# Nanobody design against a Paenibacillus gamma-glutamylcyclotransferase family protein

Target sequence: MRNEKTHLLFVYGTLRLGESNHGLLEGSRCAVPEACIEGTLVDTGYGYPAVRQGTGRVYGEIYEIDEETLRRIDALEDYYGPGDPRNLYERVQTTAGTDRGDIPVLAYVSDRFAGASPIPSGDWRQYRKAKTS

Starting nanobody (residues numbered sequentially along the chain): QVQLVESGGGLVQAGGSLRLSCAASGYTDSISWYGWYRQAPGKERELVAGIRAPIGSTYYADSVKGRFTISRDNAKNTVYLQMNSLKPEDTAVYYCAAELRGSTDYTYWGQGTQVTVSS

Modelled complex:
């Protein structure tokens, strides 16, 4: 039996398959290819999305990641630790909906983007495709 | 690399004001966080105020809320700390710090500027 710590990470933005930072998940297993969390997806205006508190659906994928990958993604997200004033995103534990029921996941969320435009579809990849077509 | 140069420190009477400046050079487009820290004799360095770039959100330690204001001039890559209603307990070396987006384990530091508040 291996005693390696892994985490389930819900990704909805630049870490998704086909998006600019997906390479950080190279070697990580995609546990659930279609999942959602509760929240409001917004376009930050800086080339990446955020999720703020809300009752909408945000679509994404779930990956099983090791501690090293988690540390690298923490850095990508400018996450310094719980409640750190430097944080751009907060890493939280939440519940993802899947076709096989709800599962606990980590996600990076942020209320730091005042004035950001909602993405009503809740789907960053489809939103990005529509903007570049 | 990033280089940070502080200025504006000095001696001031209690109740007075000073404005510190921090000019950044180097990878300035990649800077995501500026902080003003201070260290008084015999104490640990503490975060006083911070500002995220480019979004502009700010942080203040409780001890300085309502008295200190951090701001950034985007065109000059300069961060300011306006210090009003200064108290003797604000006496410290003040350091500017910066961190790059996507790099949470390295902080660039200025050399510091002395602020002395006399009673």
């Amino acid at each position: 039996m291996r005693n390696e710590k892994t985490h389930l990470l819900f990704v909805y933005g630049t870490l998704r398959l086909g998006e600019s930072n997906h390479g950080l998940l190279e070697g990580s297993r995609c546990a659930v290819p279609e999942a959602c969390i509760e929240g409001t997806l917004v376009d930050t205006g800086y080339g990446y999305p955020a999720v703020r508190q809300g009752t909408g659906r945000v679509y994404g994928e779930i990956y099983e990641i090791d501690e090293e990958t988690l540390r690298r993604i923490d850095a990508l997200e400018d996450y310094y630790g719980p409640g750190d004033p430097r944080n751009l995103y907060e890493r939280v534990q939440t519940t993802a909906g899947t076709d096989r029921g709800d599962i606990p996941v980590l996600a990076y969320v942020s209320d730091r983007f005042a004035g950001a435009s909602p993405i009503p579809s809740g789907d960053w990849r489809q939103y990005r495709k529509a903007k570049t077509s | 690399q990033v280089q940070l140069v502080e200025s504006g420190g000095g001696l001031v009477q209690a109740g007075g004001s000073l404005r510190l400046s921090c000019a950044a050079s180097g990878y300035t487009d990649s800077i995501s966080w500026y902080g003003w820290y201070r260290q008084a004799p015999g104490k640990e360095r503490e975060l006083v105020a911070g500002i995220r770039a480019p979004i502009g959100s700010t942080y203040y330690a409780d001890s300085v809320k309502g008295r200190f204001t951090i701001s950034r001039d985007n065109a000059k890559n300069t961060v300011y700390l306006q210090m009003n209603s200064l108290k003797p307990e604000d006496t410290a070396v003040y350091y500017c710090a910066a961190e790059l987006r996507g790099s949470t384990d390295y902080t660039y530091w200025g050399q510091g500027t002395q602020v002395t508040v006399s009673s």

All structures here are computed, and the effect of each substitution is inferred from those predictions rather than measured.

## Trial 1

The starting design is the first reference. Its Arg52, in CDR2, forms a salt bridge with target Asp78, hydrogen-bonds to the backbone of target Arg86 and rests against target Leu88. What does R52K do?

Prediction: Predicted affinity rises, and this variant becomes the reference. Lys52 keeps those interactions and also packs against Asp78 and Arg86. Elsewhere, binder Ile55 gains contact with Leu88, and binder Glu99 packs against Arg86. The slimmer side chain may allow a closer fit while preserving the positive charge.

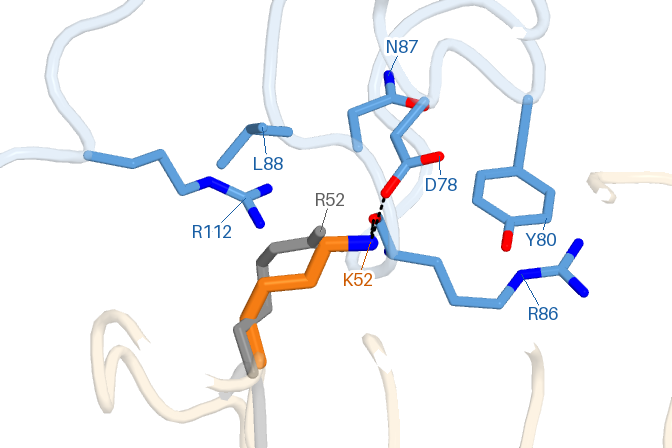
R52K among target Asp78, Arg86 and Leu88, with the old side chain gray, the new one orange and target residues blue. In every panel, a dashed line is a polar contact in that particular model; the text follows the consensus of the predictions, so the two can differ.

## Trial 2

Binder Thr107, in CDR3, only grazes target Arg86. How does T107Q compare with the reference?

Prediction: Predicted affinity falls, so Thr107 stays. Glutamine is longer but still only brushes Arg86, and the contacts do not explain the loss.

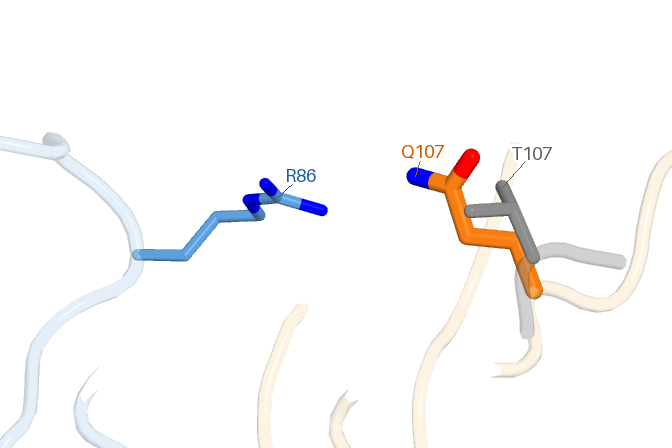
T107Q beside target Arg86.

## Trial 3

In CDR2, binder Tyr59 lies against target Pro85. What follows from Y59K?

Prediction: There is a large fall in predicted affinity, and the variant cannot be placed reliably on the target. Aromatic rings stack well on proline, and a flexible, charged lysine is probably a poor replacement for that flat surface. Tyr59 is kept.

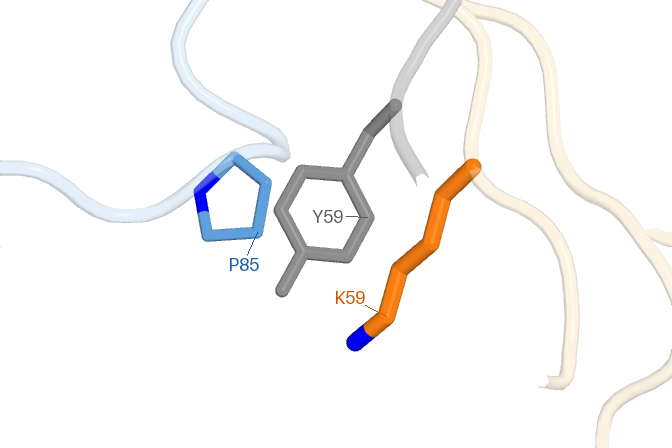
Y59K beside target Pro85.

## Trial 4

Y59V puts a small hydrophobic side chain where binder Tyr59 meets target Pro85. What is the effect?

Prediction: Predicted affinity falls steeply, and the reference stands. No dependable binding arrangement emerges. Valine may be too short and too rounded to cover the proline as the ring does.

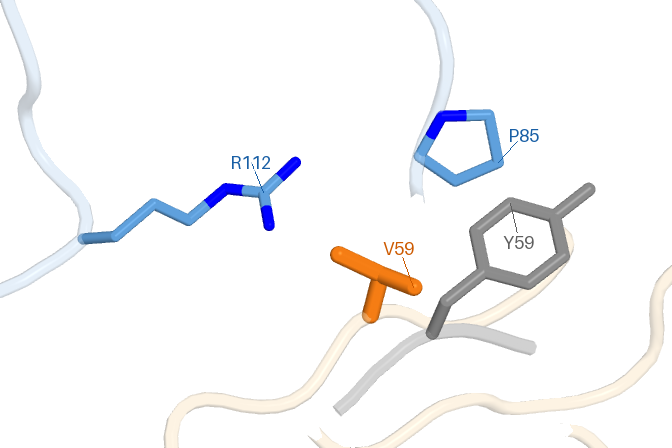
Y59V with target Pro85 and Arg112.

## Trial 5

In the reference, CDR3 residue Arg101 makes a salt bridge with target Asp78 and a hydrogen bond to the backbone of target Leu76. How does R101N fare?

Prediction: The substitution brings a sharp fall in predicted affinity and is dropped. The variant's position on the target is uncertain. Asparagine is neutral and much shorter, so it cannot form the salt bridge and may not reach Leu76.

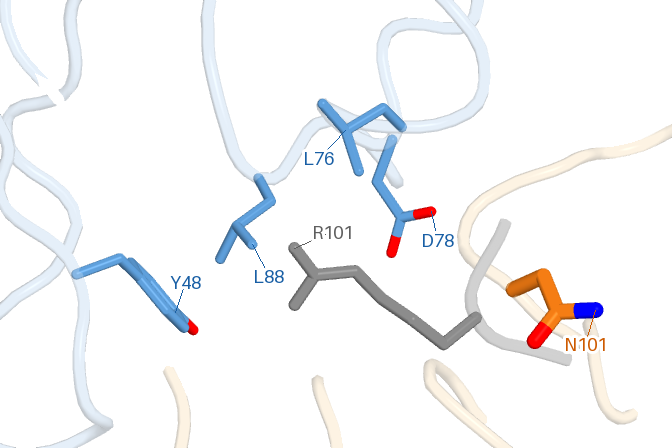
R101N laid onto the earlier design's pose, near target Leu76 and Asp78.

## Trial 6

Binder Gly102, in CDR3, hydrogen-bonds through its backbone to target Asp78. What happens with G102V?

Prediction: Predicted affinity falls a long way, with no convincing model of the complex, and Gly102 remains. Glycine permits close approach and backbone angles that other residues resist. A branched valine could crowd the target or bend the loop away from Asp78.

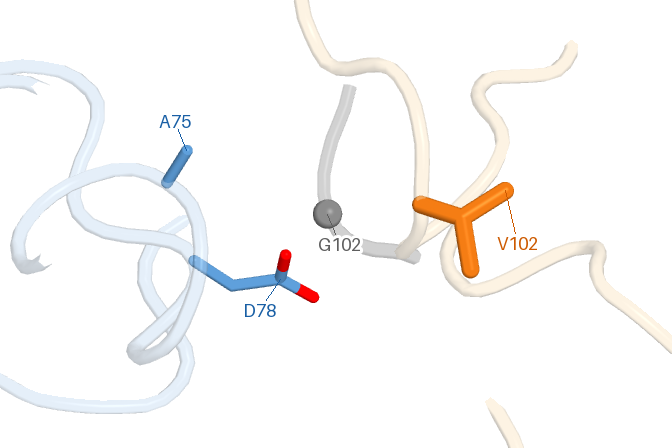
G102V laid onto the earlier design's pose, near target Ala75 and Asp78.

## Trial 7

Trp33, in the binder's CDR1, lies against target Pro85 and Arg86. What does exchanging one aromatic residue for another, W33Y, do?

Prediction: A large fall in predicted affinity leaves the reference unchanged. The variant has no well-defined placement. Tryptophan's broad double ring may span the two target residues in a way that tyrosine's single ring cannot.

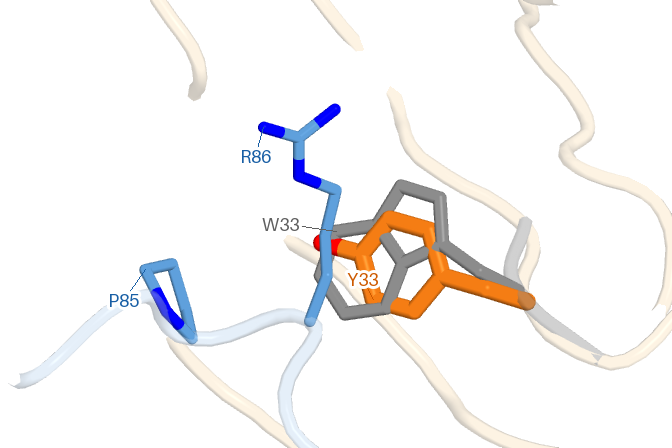
W33Y laid onto the earlier design's pose, beside target Pro85 and Arg86.

## Trial 8

Binder Ile55, in CDR2, sits against a hydrophobic patch formed by target Tyr46, Leu88 and Phe113. How does its isomer perform in I55L?

Prediction: Predicted affinity falls sharply, so Ile55 is retained. No trustworthy complex is obtained. The residues match in size but branch at different carbons, which suggests that shape matters here, either for fitting the patch or for holding the loop.

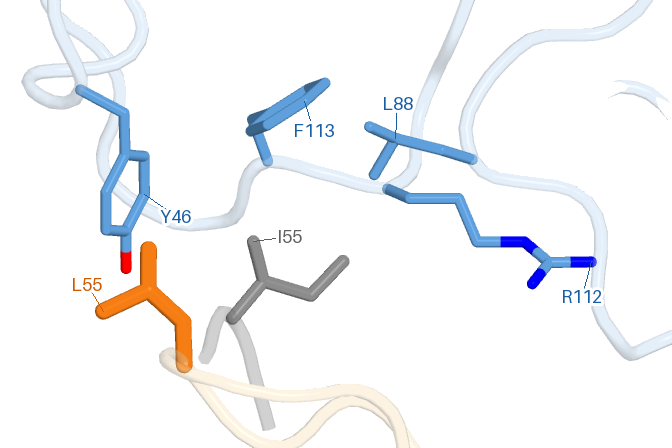
I55L laid onto the earlier design's pose, among target Tyr46, Leu88 and Phe113.

## Trial 9

CDR3 residue Thr104 touches target Asp78 and Tyr80. What comes of the bulkier T104W?

Prediction: Predicted affinity falls, and the substitution is set aside. Trp104 contacts target Ala75 and Tyr80 but no longer Asp78, while binder Glu99 loses its packing against Tyr80. The large ring seems to disturb neighboring contacts more than it adds to them.

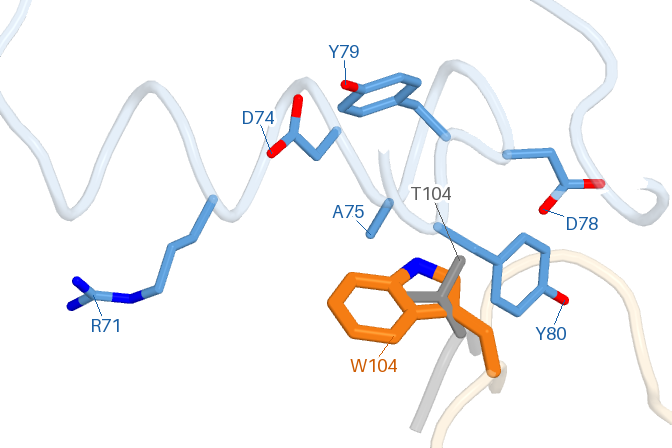
T104W near target Ala75, Asp78 and Tyr80.

## Trial 10

Binder Glu99, in CDR3, hydrogen-bonds to target Tyr80, forms a salt bridge with target Arg86 and packs against both. What is the result of E99Y?

Prediction: The fall in predicted affinity is large, and Glu99 stays. The variant's binding geometry is unresolved. Tyrosine is neutral and bulkier, so the loss of the charge pairing with Arg86 is a likely cause.

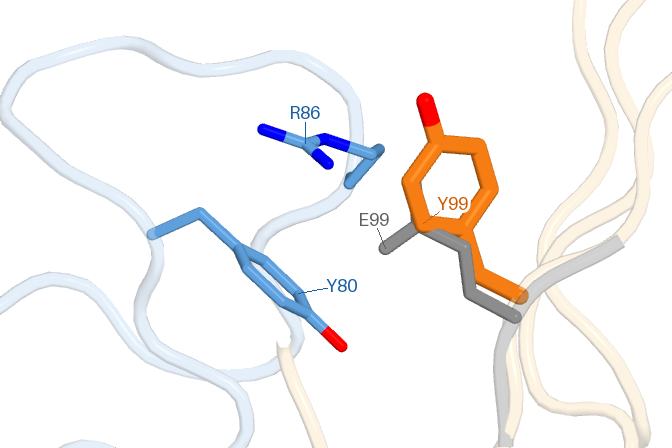
E99Y beside target Tyr80 and Arg86.

## Trial 11

Y59L replaces the binder ring that rests on target Pro85 with an aliphatic side chain longer than valine. How does it compare?

Prediction: Predicted affinity again falls steeply, without a reliable placement, and Tyr59 remains. Lysine, valine and leucine all fare badly here, so hydrophobicity alone appears insufficient. The aromatic face probably matters, although a role for the hydroxyl is not ruled out.

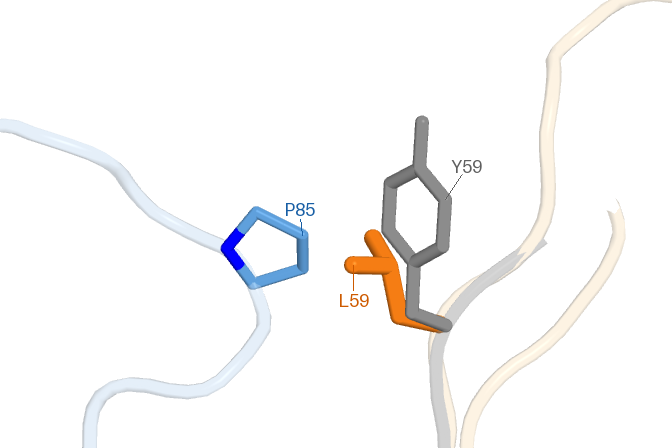
Y59L laid onto the earlier design's pose, beside target Pro85.

## Trial 12

Ser57, in the binder's CDR2, makes only glancing contact with target Arg112. What does S57Y do?

Prediction: Predicted affinity rises sharply, and the design carrying R52K/S57Y becomes the reference. Tyr57 packs against Arg112. An aromatic ring suits arginine's long chain and flat, charged tip, and it probably fills space that serine leaves open.

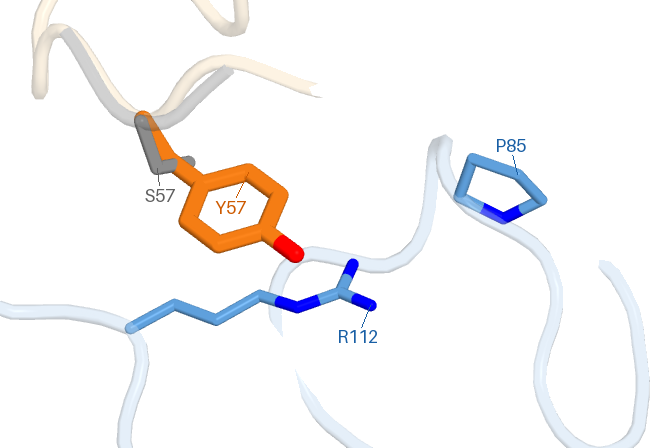
S57Y with target Pro85 and Arg112.

## Trial 13

In this reference, CDR1 residue Ser32 hydrogen-bonds to target Asp78. What is the effect of S32A?

Prediction: Predicted affinity falls, so Ser32 is kept. Ala32 makes only marginal contact with Asp78. Since alanine is serine without its hydroxyl, the missing hydrogen bond is the simplest explanation.

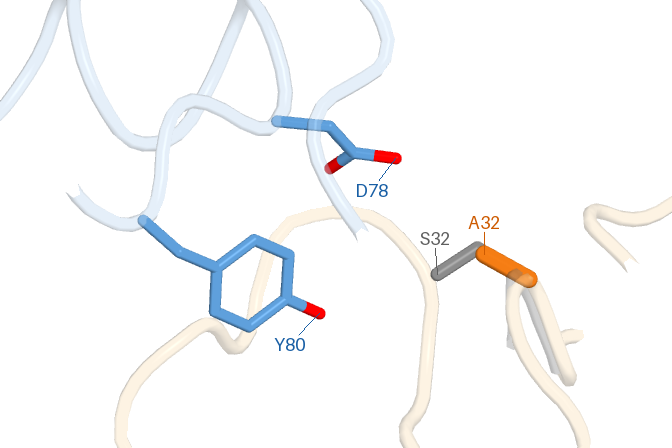
S32A near target Asp78 and Tyr80.

## Trial 14

Binder Tyr57 rests against target Arg112. What happens when Y57F removes its hydroxyl?

Prediction: Predicted affinity falls by a wide margin, and Tyr57 stays. Phe57 touches target Leu88 and Phe113 as well as Arg112. However, binder Ser32 loses its hydrogen bond to Asp78, binder Lys52 its packing on Leu88, and binder Pro54 its contact with Tyr46.

The less polar ring may settle toward the hydrophobic patch and shift the rest of the interface. Tyr57 has no identified hydrogen bond to the target, so the hydroxyl's exact role is unclear.

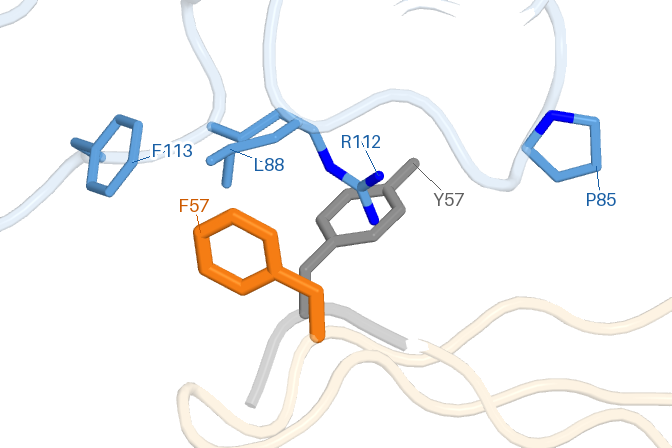
Y57F among target Leu88, Arg112 and Phe113.

## Trial 15

Y57I swaps the binder ring that meets target Arg112 for a branched aliphatic side chain. How does it fare?

Prediction: It causes a large fall in predicted affinity and is not carried forward. No credible docking arrangement appears. Isolecine-sized bulk offers neither a flat ring nor a polar tip. Given the results with serine and phenylalanine, this position seems to favor having both.

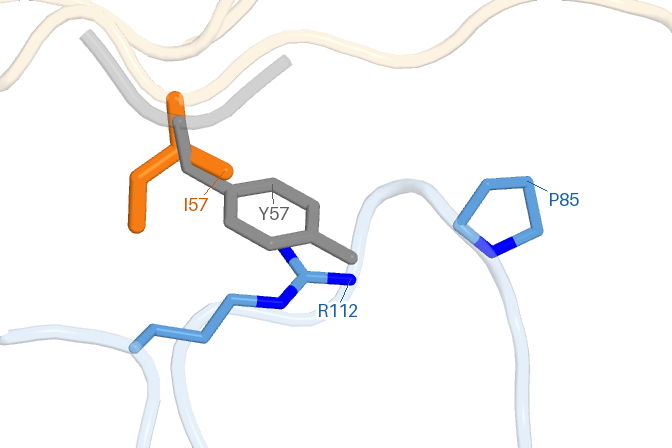
Y57I with target Pro85 and Arg112.

## Trial 16

Binder Lys52 forms a salt bridge with target Asp78, hydrogen-bonds to the backbone of target Arg86, and packs against both and against target Leu88. What follows from K52D?

Prediction: Predicted affinity falls heavily, the variant cannot be positioned with confidence, and Lys52 remains. Aspartate would put a negative charge near Asp78, and its charged side chain cannot donate the hydrogen bond. Arginine and lysine both make these interactions, pointing to a need for length and positive charge.

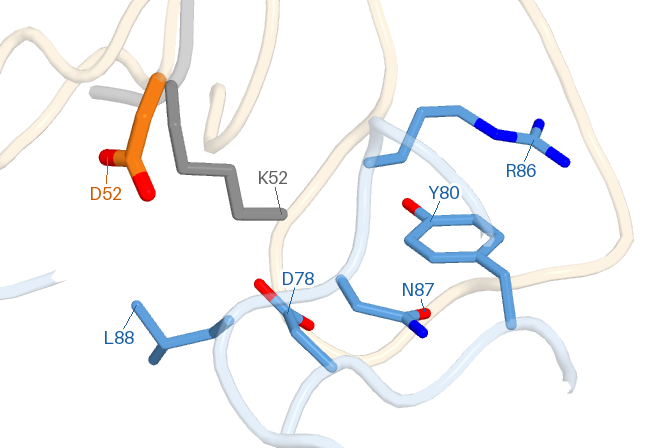
K52D laid onto the earlier design's pose, among target Asp78, Arg86 and Leu88.

## Trial 17

Pro54, in the binder's CDR2, lies against target Tyr46. What does P54I do?

Prediction: A steep fall in predicted affinity keeps the reference in place. Ile54 still touches Tyr46, but binder Lys52 loses its packing against target Asp78. That change alone hardly explains so large an effect. Proline may also hold CDR2 in a shape that positions its neighbors.

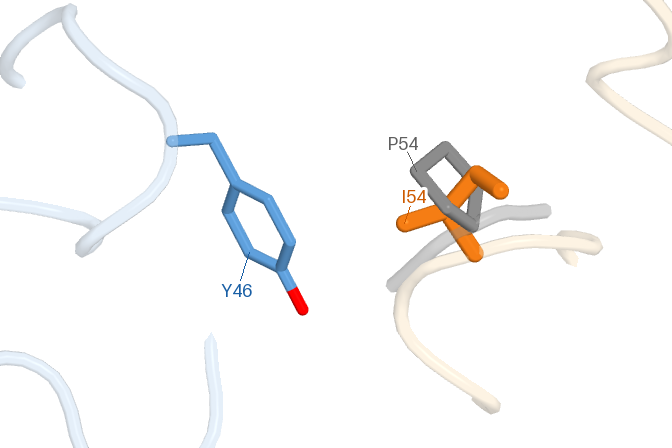
P54I beside target Tyr46.

## Trial 18

With Tyr57 in the reference, binder Glu99 hydrogen-bonds to and packs against target Tyr80, and forms a salt bridge with target Arg86. How does E99Y fare in this background?

Prediction: Predicted affinity falls, though less than in trial 10, and Glu99 is retained. Tyr99 packs against Tyr80 but makes neither the hydrogen bond nor the salt bridge. Binder Ser32 and Lys52 lose, respectively, a hydrogen bond and packing with target Asp78, and binder Pro54 parts from target Tyr46. Tyr57 may help hold the complex together, but glutamate remains preferred in both backgrounds.

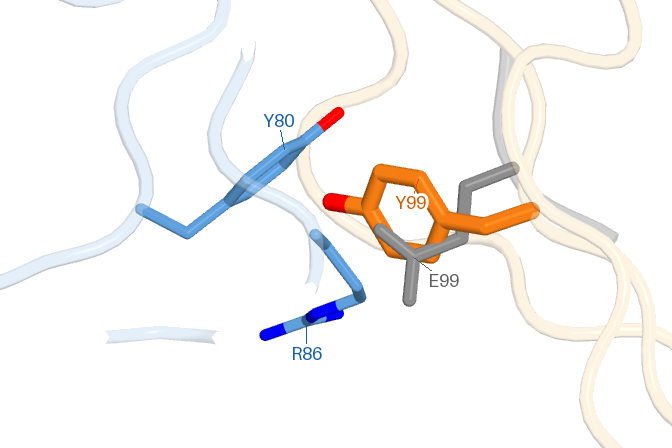
E99Y in the Tyr57 background, beside target Tyr80 and Arg86.

## The best design

The best design carries R52K/S57Y. Its predicted affinity is far above that of the starting nanobody, and its modelled interface is moderately confident.

Final sequence: QVQLVESGGGLVQAGGSLRLSCAASGYTDSISWYGWYRQAPGKERELVAGIKAPIGYTYYADSVKGRFTISRDNAKNTVYLQMNSLKPEDTAVYYCAAELRGSTDYTYWGQGTQVTVSS

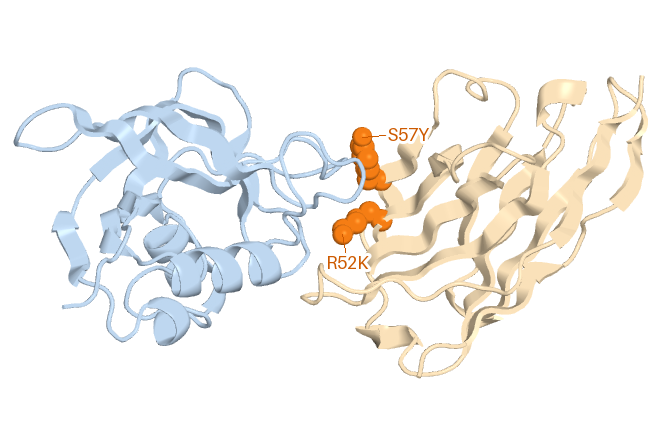
The whole final complex, with the target pale blue, the binder pale orange and the side chains changed by R52K/S57Y as orange spheres.

## What this target wants from a binder

The site consists mostly of target loops. Around target Asp78, the predictions favor positive charge and hydrogen-bond donors on the binder: lysine at 52, ahead of arginine, the hydroxyl of Ser32 and the backbone of Gly102. Arg101 is also favored over asparagine, although its earlier salt bridge is not seen in the final model. Target Arg86 and Tyr80 are best served by an acidic residue, binder Glu99, with the compact Thr104 also against Tyr80.

For packing, the predictions favor particular shapes. Binder Trp33 and Tyr59 present aromatic faces to target Pro85, which framework Leu47 also touches, though that position is untested. Binder Pro54 meets target Tyr46, and binder Ile55 fits against target Tyr46, Leu88, Arg112 and Phe113. The largest predicted gain comes from tyrosine at binder position 57, against Arg112.

The predictions disfavor negative charge at binder position 52, loss of the acid at 99, non-aromatic residues at 59, and the added bulk of valine at 102, tryptophan at 104 or glutamine at 107. Even the conservative-looking W33Y, I55L and Y57F sharply lower predicted affinity, so chemical similarity alone is a poor guide on this surface.